A nanobody against a VRR-NUC domain protein from Actinomyces

The target was a VRR-NUC domain-containing protein from Actinomyces, possibly a single domain of the full protein.

Target sequence: MNEAAFQSQVVDLAKWCGWKVFHWPDSRRVTQPGWPDLVFVRAPEFFCAELKTNTGRLSKDQVQVLSELQDSGIEVHVWRPKDLHAITARLRH

Starting nanobody: EVQLVESGGGLVQAGGSLRLSCVASGITFSDHLLAWYRQPPGNERDWVATIRRERTNYADSVKGRFTVSRDNAKNTLYLQMNSLEPEDTATYYCWDLEYEIWGQGTLVTVSS

Folding the sequences together gives this model.
């Protein structure tokens, strides 16, 4: 499954579970590289996820941004298609 | 070479406690983002907790019962699990974001 197809699946699932989902479709418009692909909001809950293919690797910028988000108290994940059950569990919670 | 090895799993009665350890070799944990996941029998892995430096996040199902901590001098990540319930039965894995590696897992069985 390519990353775009995976993203659509995650976004649809999140909407079914009552989340607002934010995605940055144009990376050229961000001020800093490495921001996670998706942000999920369902007050009072808020978290971020980076999406990858099953074999895709994180860039150094992605590692750094996820680490700094965690330092700031934000829940972060790296999700791959093989993680679908864990993704569903987190979103349904 | 970098390796993560979990230990401390076993059989415990509901209401009991266990402390899991994950020892890293080949690196110093210093500021890596680390996490615990668990895989219940017949299911896929679920996220449990994440730690970097002094900041932690927990899955709602374990908040108030589990505590993640680290000891950088020993290159060890810990998961203190209290008030265990049968639904906590799983193989527990540690994960390092920087290296994108998993440990081999340690089995926790909680009997009623």
């Amino acid at each position: 499954m390519n990353e775009a197809a995976f993203q659509s699946q995650v976004v649809d699932l999140a909407k079914w579970c009552g989340w607002k989902v934010f995605h940055w479709p144009d990376s050229r418009r961000v001020t800093q590289p490495g921001w996670p692909d998706l942000v999920f909001v369902r007050a009072p809950e808020f978290f971020c996820a980076e999406l990858k293919t099953n074999t895709g690797r994180l860039s150094k910028d992605q590692v750094q941004v996820l680490s700094e988000l965690q330092d700031s108290g934000i829940e972060v994940h790296v999700w791959r298609p093989k993680d679908l059950h864990a993704i569903t569990a987190r979103l349904r919670h | 070479e970098v390796q993560l090895v979990e230990s401390g799993g076993g059989l415990v009665q509901a209401g009991g406690s266990l402390r899991l350890s994950c020892v890293a070799s080949g690196i110093t944990f210093s500021d890596h983002l680390l996490a615990w996941y668990r895989q219940p029998p017949g299911n896929e892995r679920d996220w449990v907790a994440t730690i970097r430096r002094e900041r932690t996040n927990y899955a709602d199902s374990v908040k108030g019962r589990f505590t993640v901590s680290r000891d950088n001098a020993k290159n060890t990540l810990y998961l203190q699990m209290n008030s265990l319930e049968p639904e906590d039965t799983a193989t527990y894995y540690c994960w390092d974001l920087e290296y994108e590696i998993w440990g081999q897992g340690t089995l926790v069985t909680v009997s009623s």

The site included a helical stretch bearing the target's Val63, Leu66, Ser67, Gln70 and Asp71, a neighbouring strand from Glu75 to Val78, and loop residues Arg57, Leu58 and Arg80. Numbering runs sequentially along each chain, not by an antibody scheme. All structures and effects on binding came from computation, not experiment. Each round made swaps in the parent, the best nanobody so far, and was judged against it.

1. Ile51Ser + Leu97Met probably improved binding, according to the model. In CDR3, Leu97 had rested on the target's Leu58, Val63 and Leu66; the longer, flexible methionine also reached Val78. CDR2 position 51 only grazed target Gln70 either way. The binder's Arg45 gained a salt bridge to Asp83 and its Thr50 a backbone hydrogen bond to Gln70, while its Asp60 left His93. Both swaps were kept, their separate contributions unknown.

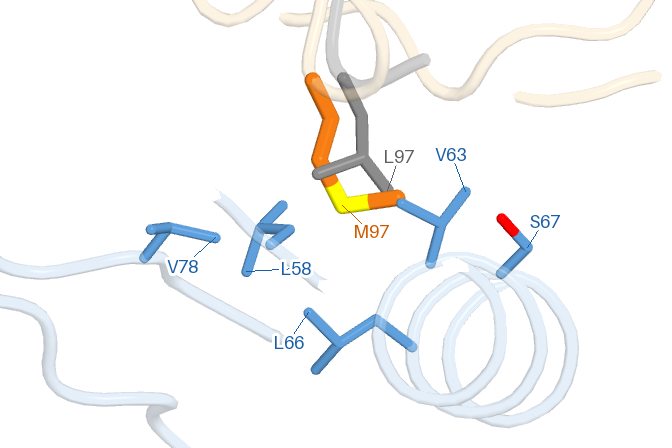
Leu97Met beside Leu58, Val63, Leu66 and Val78, with the old side chain gray, the new one orange and target residues blue. These views use one predicted model apiece and draw its polar contacts as dashes; the text goes by what most predictions agree on, which may be fewer bonds.

2. Asn57Gln + Met97Leu: a worse binder, by prediction. In CDR2, Asn57 had hydrogen-bonded to the target's Gln70 and Ile74 backbone. Glutamine, one carbon longer, bonded to the Gly73 backbone instead and lay against Glu75. Leucine gave up target Val78, and the binder's Arg45 lost its salt bridge. Either swap could have been responsible.

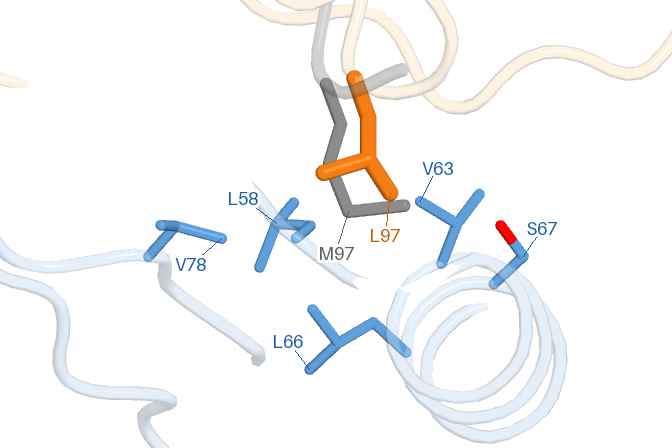
Met97Leu among target Leu58, Val63, Leu66 and Val78.

3. The Leu33Gly + Ser51Thr change was predicted to hurt binding severely. No reliable pose emerged. Glycine removed the CDR1 side chain that had leaned on target Gln70, a plausible cause, although the branched threonine might also have disturbed CDR2.

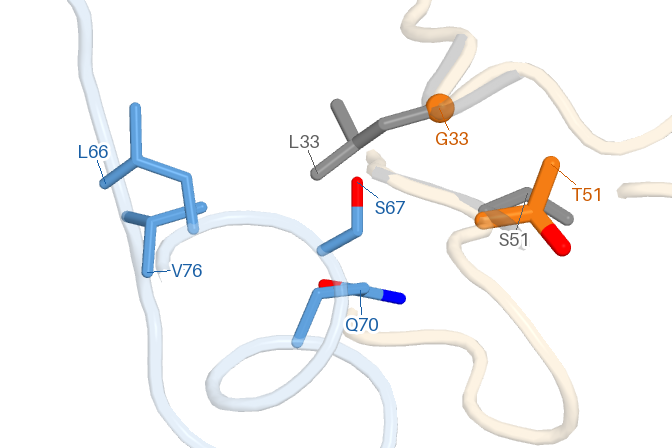
Leu33Gly + Ser51Thr laid onto the parent's pose, near target Leu66, Ser67, Gln70 and Val76.

4. Carrying Arg52Ser, the modelled complex appeared far less stable than the parent's. This CDR2 arginine had lain along the target's Ser67 and Asp71, forming a salt bridge with the latter. Serine touched Gln70 and hydrogen-bonded to Asp71, but the binder's Arg53 lost its own bridge to that aspartate too. A short, neutral side chain apparently could not replace arginine's reach and charge.

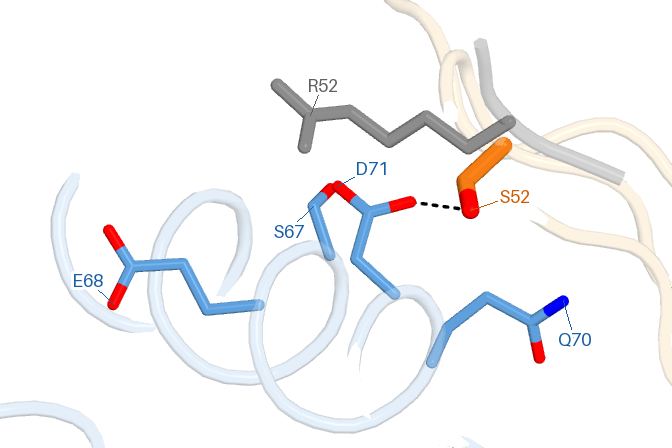
Arg52Ser beside target Ser67, Gln70 and Asp71.

5. The Arg53Tyr + Trp95Asp variant was expected to be much less able to bind. It could not be placed with confidence. Tyrosine removed a charge partner for target Asp71, while aspartate put a carboxylate where the CDR3 tryptophan had covered target Val78. Burying charge against a hydrocarbon is generally costly, but the two effects were not separated.

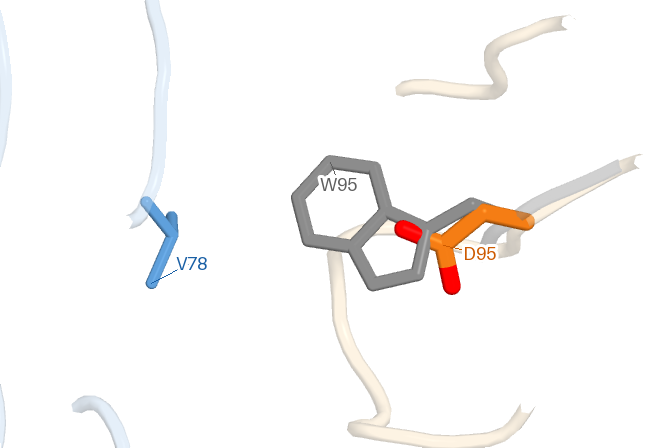
Trp95Asp laid onto the parent's pose, beside target Val78.

6. Arg53Met + Tyr99Phe probably impaired binding in the model. Methionine merely brushed target Asp71, where arginine had made a salt bridge, and CDR3 position 99 stayed at the fringe of target Arg57. The binder also lost Thr50's packing on Gln70 and Arg45's bridge to Asp83. Losing a polar partner for Asp71 was one likely contributor.

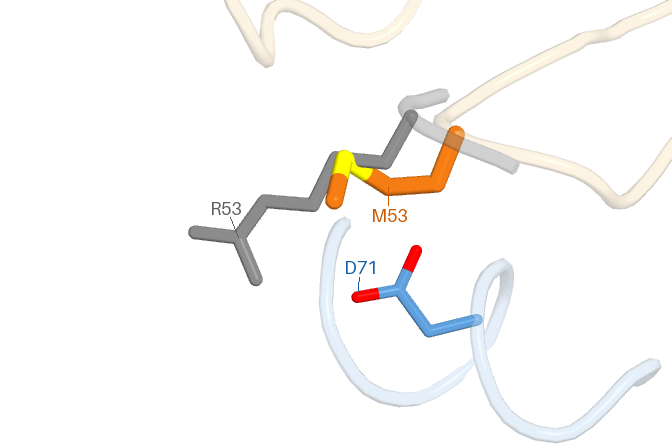
Arg53Met beside target Asp71.

7. Arg52Asn + Arg55Lys: a far worse predicted binder, with no dependable pose. Asparagine removed position 52's salt bridge to target Asp71. Lysine preserved the charge of Arg55, which had stretched across the target's Asp71, Ser72 and Gly73. Round 4 made position 52 the stronger suspect, without clearing the lysine.

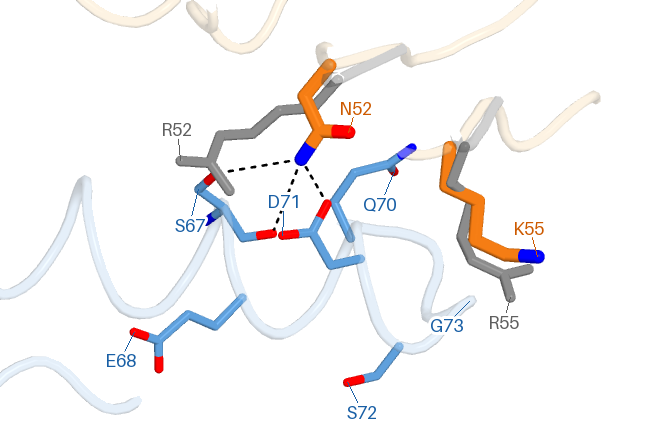
Arg52Asn + Arg55Lys along target Ser67, Gln70, Asp71, Ser72 and Gly73.

8. The Leu33Gln + Arg55Gly change hurt predicted binding badly. The pose became uncertain, so new contacts could not be read. Glutamine made the binder's nonpolar contact with target Gln70 polar, and glycine stripped away position 55's side chain, perhaps loosening CDR2. Either might have sufficed.

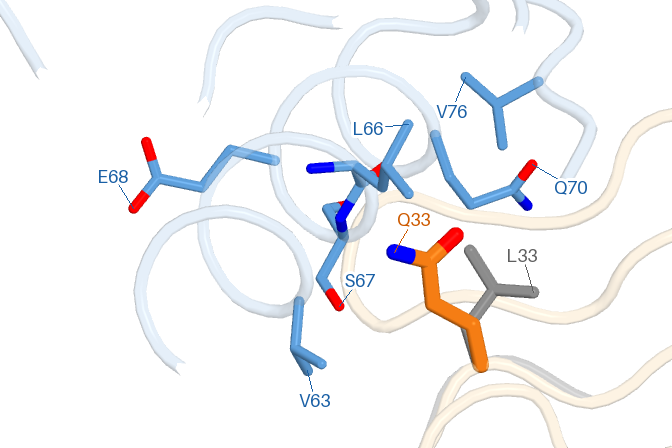
Leu33Gln laid onto the parent's pose, near target Leu66, Ser67 and Gln70.

9. With Asn57Glu + Met97Val, the computed complex looked much less stable than the parent's. No convincing arrangement was found. Glutamate lacked the amide donor suited to the target's Ile74 backbone and brought negative charge near its Glu75. Valine was probably too short to span the target's Leu58, Val63, Leu66 and Val78 as methionine had.

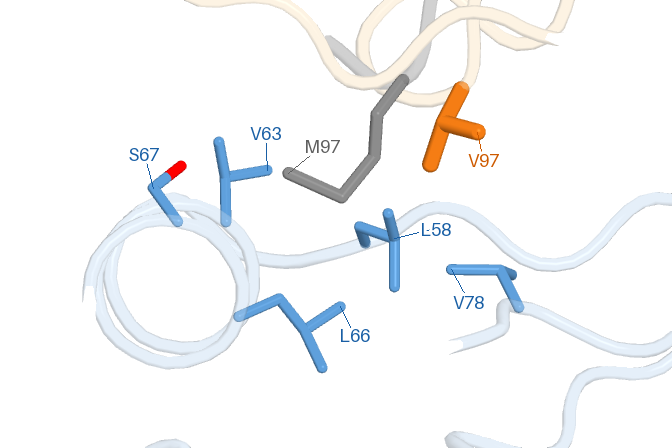
Met97Val among target Leu58, Val63, Leu66 and Val78.

10. Ser51Asp + Glu100Thr was predicted to leave the nanobody far less able to bind. Its placement was again unresolved. In CDR3, Glu100 had formed a salt bridge with target Arg80 and both packed on Leu58 and hydrogen-bonded to its backbone. Threonine had neither the charge nor the length, though the new charge at position 51 could also have mattered.

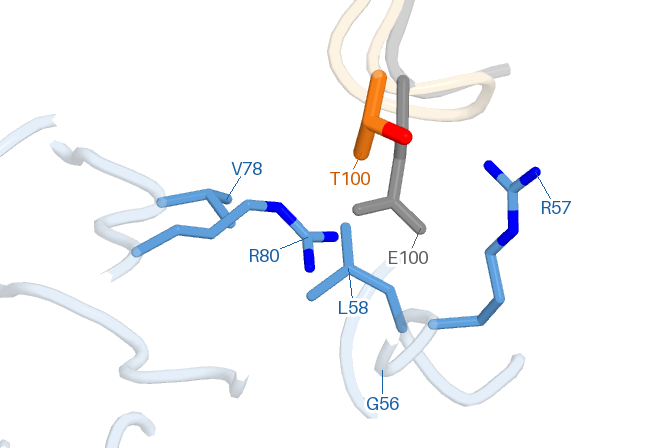
Glu100Thr laid onto the parent's pose, near target Arg57, Leu58 and Arg80.

11. Arg55Thr probably strengthened binding, as modelled. Threonine kept arginine's backbone-mediated hydrogen bonds to the target's Gln70 and Asp71, released Ser72 and Gly73, and added packing on Gln70. The binder's Arg45 lost its bridge to Asp83. A close fit at Gln70 seemed to matter more here than length or charge, and the swap joined the parent.

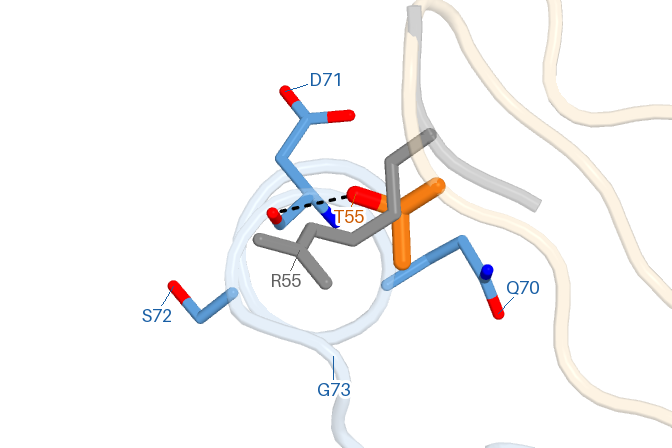
Arg55Thr beside target Gln70, Asp71, Ser72 and Gly73.

12. Thr28Asn + Arg53Asn: essentially no change in predicted binding. CDR1 position 28 had no lasting target contact in either form. Asn53 replaced the salt bridge to target Asp71 with a hydrogen bond, suggesting that a neutral donor could serve there. The parent was retained.

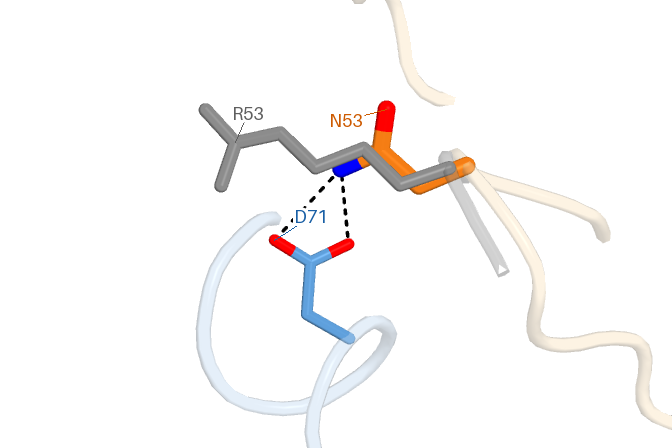
Arg53Asn beside target Asp71.

13. The Thr55Ser change was about neutral for computed binding. Without the methyl group, the residue no longer packed on target Gln70, but it made additional hydrogen bonds to that residue and still touched Asp71. Either small hydroxyl side chain seemed adequate, and threonine stayed.

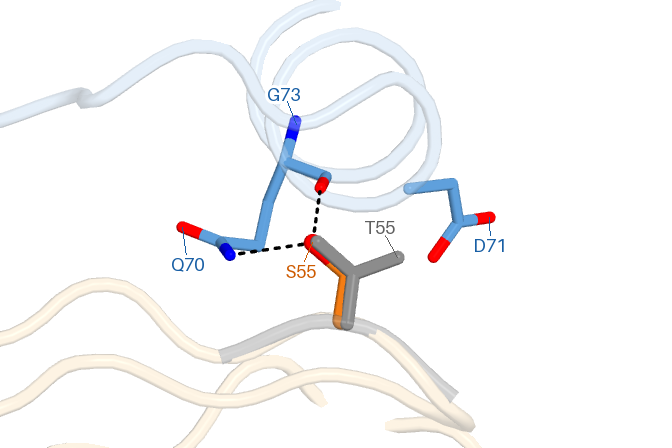
Thr55Ser beside target Gln70, Asp71 and Gly73.

14. Carrying Ser51Ile + Met97Leu, the complex appeared far less stable in the model than the parent's. This reversal of round 1 cost position 97 its contact with target Val78, while position 51 still only skimmed Gln70. That supported a role for methionine's reach, but so small a difference in contacts did not explain the size of the loss.

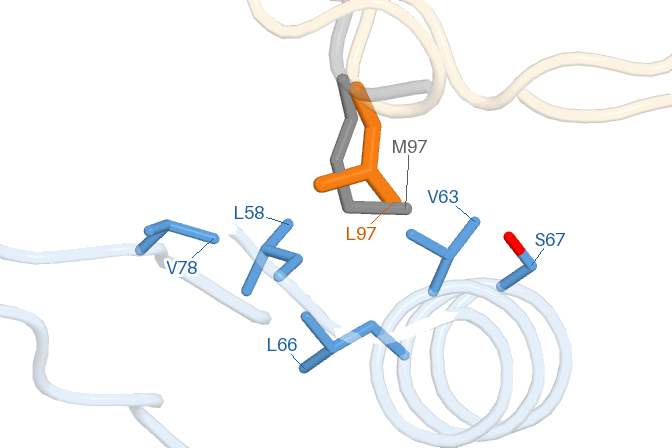
Met97Leu beside target Leu58, Val63, Leu66 and Val78.

15. The Glu98His + Tyr99Glu variant was expected to be better able to bind. In CDR3, histidine kept glutamate's packing on target Val63 and added a hydrogen bond to Ser67. Glu99 just reached target Arg57, where tyrosine had made no steady contact, and may have offered some electrostatic attraction. Both were carried forward, though neither was tested alone.

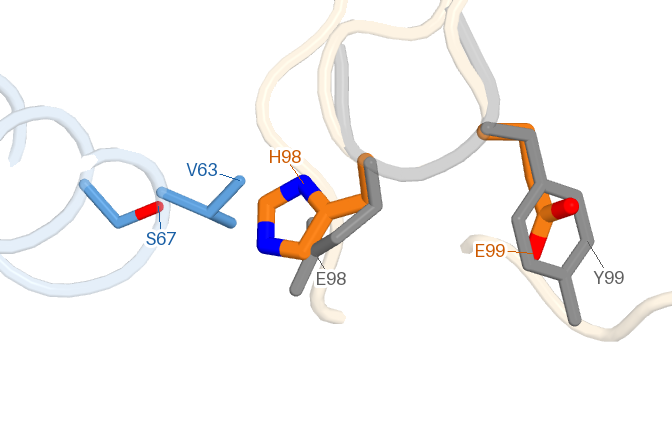
Glu98His + Tyr99Glu, with target Val63 and Ser67.

16. His98Tyr probably weakened binding, by prediction. Tyrosine preserved both the packing on target Val63 and the hydrogen bond to Ser67, so its own contacts gave no explanation. The binder's Thr50 stopped packing on Gln70, hinting that the larger ring shifted the fit.

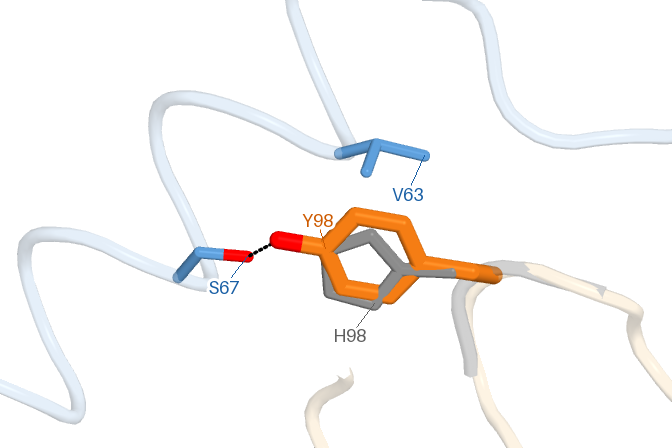
His98Tyr beside target Val63 and Ser67.

17. Arg53Leu: a worse binder in the model. Leucine hardly reached target Asp71 and could offer it neither charge nor a hydrogen bond. The binder's Thr55 also traded two hydrogen bonds with Gln70 for one to the Asp71 backbone. Together with the methionine and asparagine variants, this suggested that position 53 needed a polar donor.

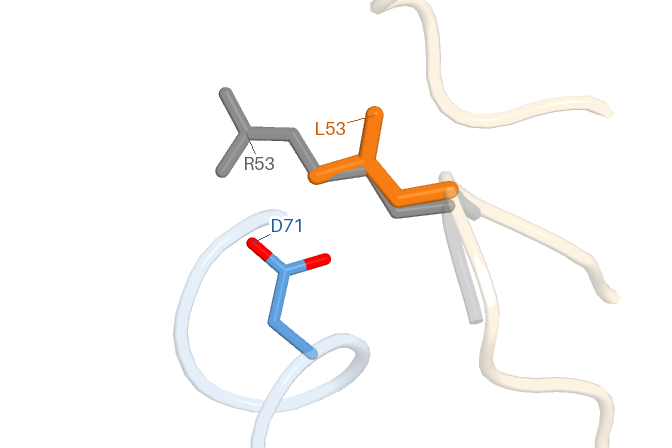
Arg53Leu beside target Asp71.

The best design was the one from round 15, carrying Ile51Ser + Arg55Thr + Leu97Met + Glu98His + Tyr99Glu. It was predicted to bind far better than the starting nanobody, with a confidently modelled interface.

Final nanobody: EVQLVESGGGLVQAGGSLRLSCVASGITFSDHLLAWYRQPPGNERDWVATSRRETTNYADSVKGRFTVSRDNAKNTLYLQMNSLEPEDTATYYCWDMHEEIWGQGTLVTVSS

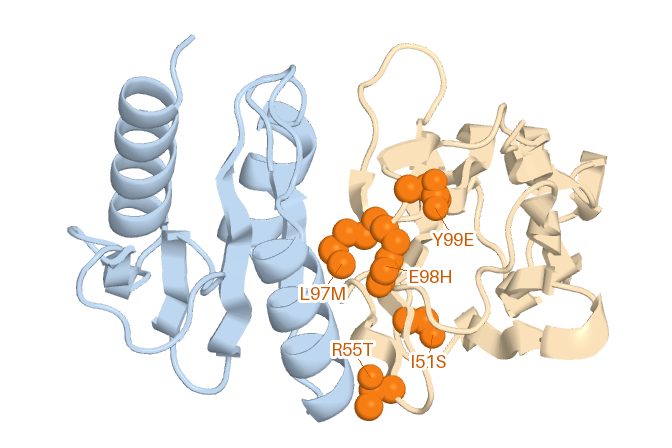
The whole final complex, with the target pale blue, the binder pale orange and side chains that differ from the start as orange spheres.

The predictions favored a polar CDR2 gathered around the target's Gln70 and Asp71. Binder position 52 did best as arginine, position 53 as arginine or the hydrogen-bonding asparagine, and position 55 as threonine or serine. In CDR3, they favored methionine at 97, spanning the target's Leu58, Val63, Leu66 and Val78, and histidine at 98, meeting Val63 and Ser67. Met97 arrived together with Ser51, and His98 with Glu99, so the credit belonged to those pairs.

The binder's Leu33 and Asn57 against Gln70, Trp95 against Val78, and Glu100, finally bridging target Arg57 and Arg80, also appeared worth keeping, although each was replaced only alongside another swap. Framework Trp47 lay on the target's Glu75 and His77 and was never varied. The predictions argued against short, neutral residues at 52, hydrophobic ones at 53 and tyrosine at 98, and less directly against shortening 97 or placing acids at 57 or 95.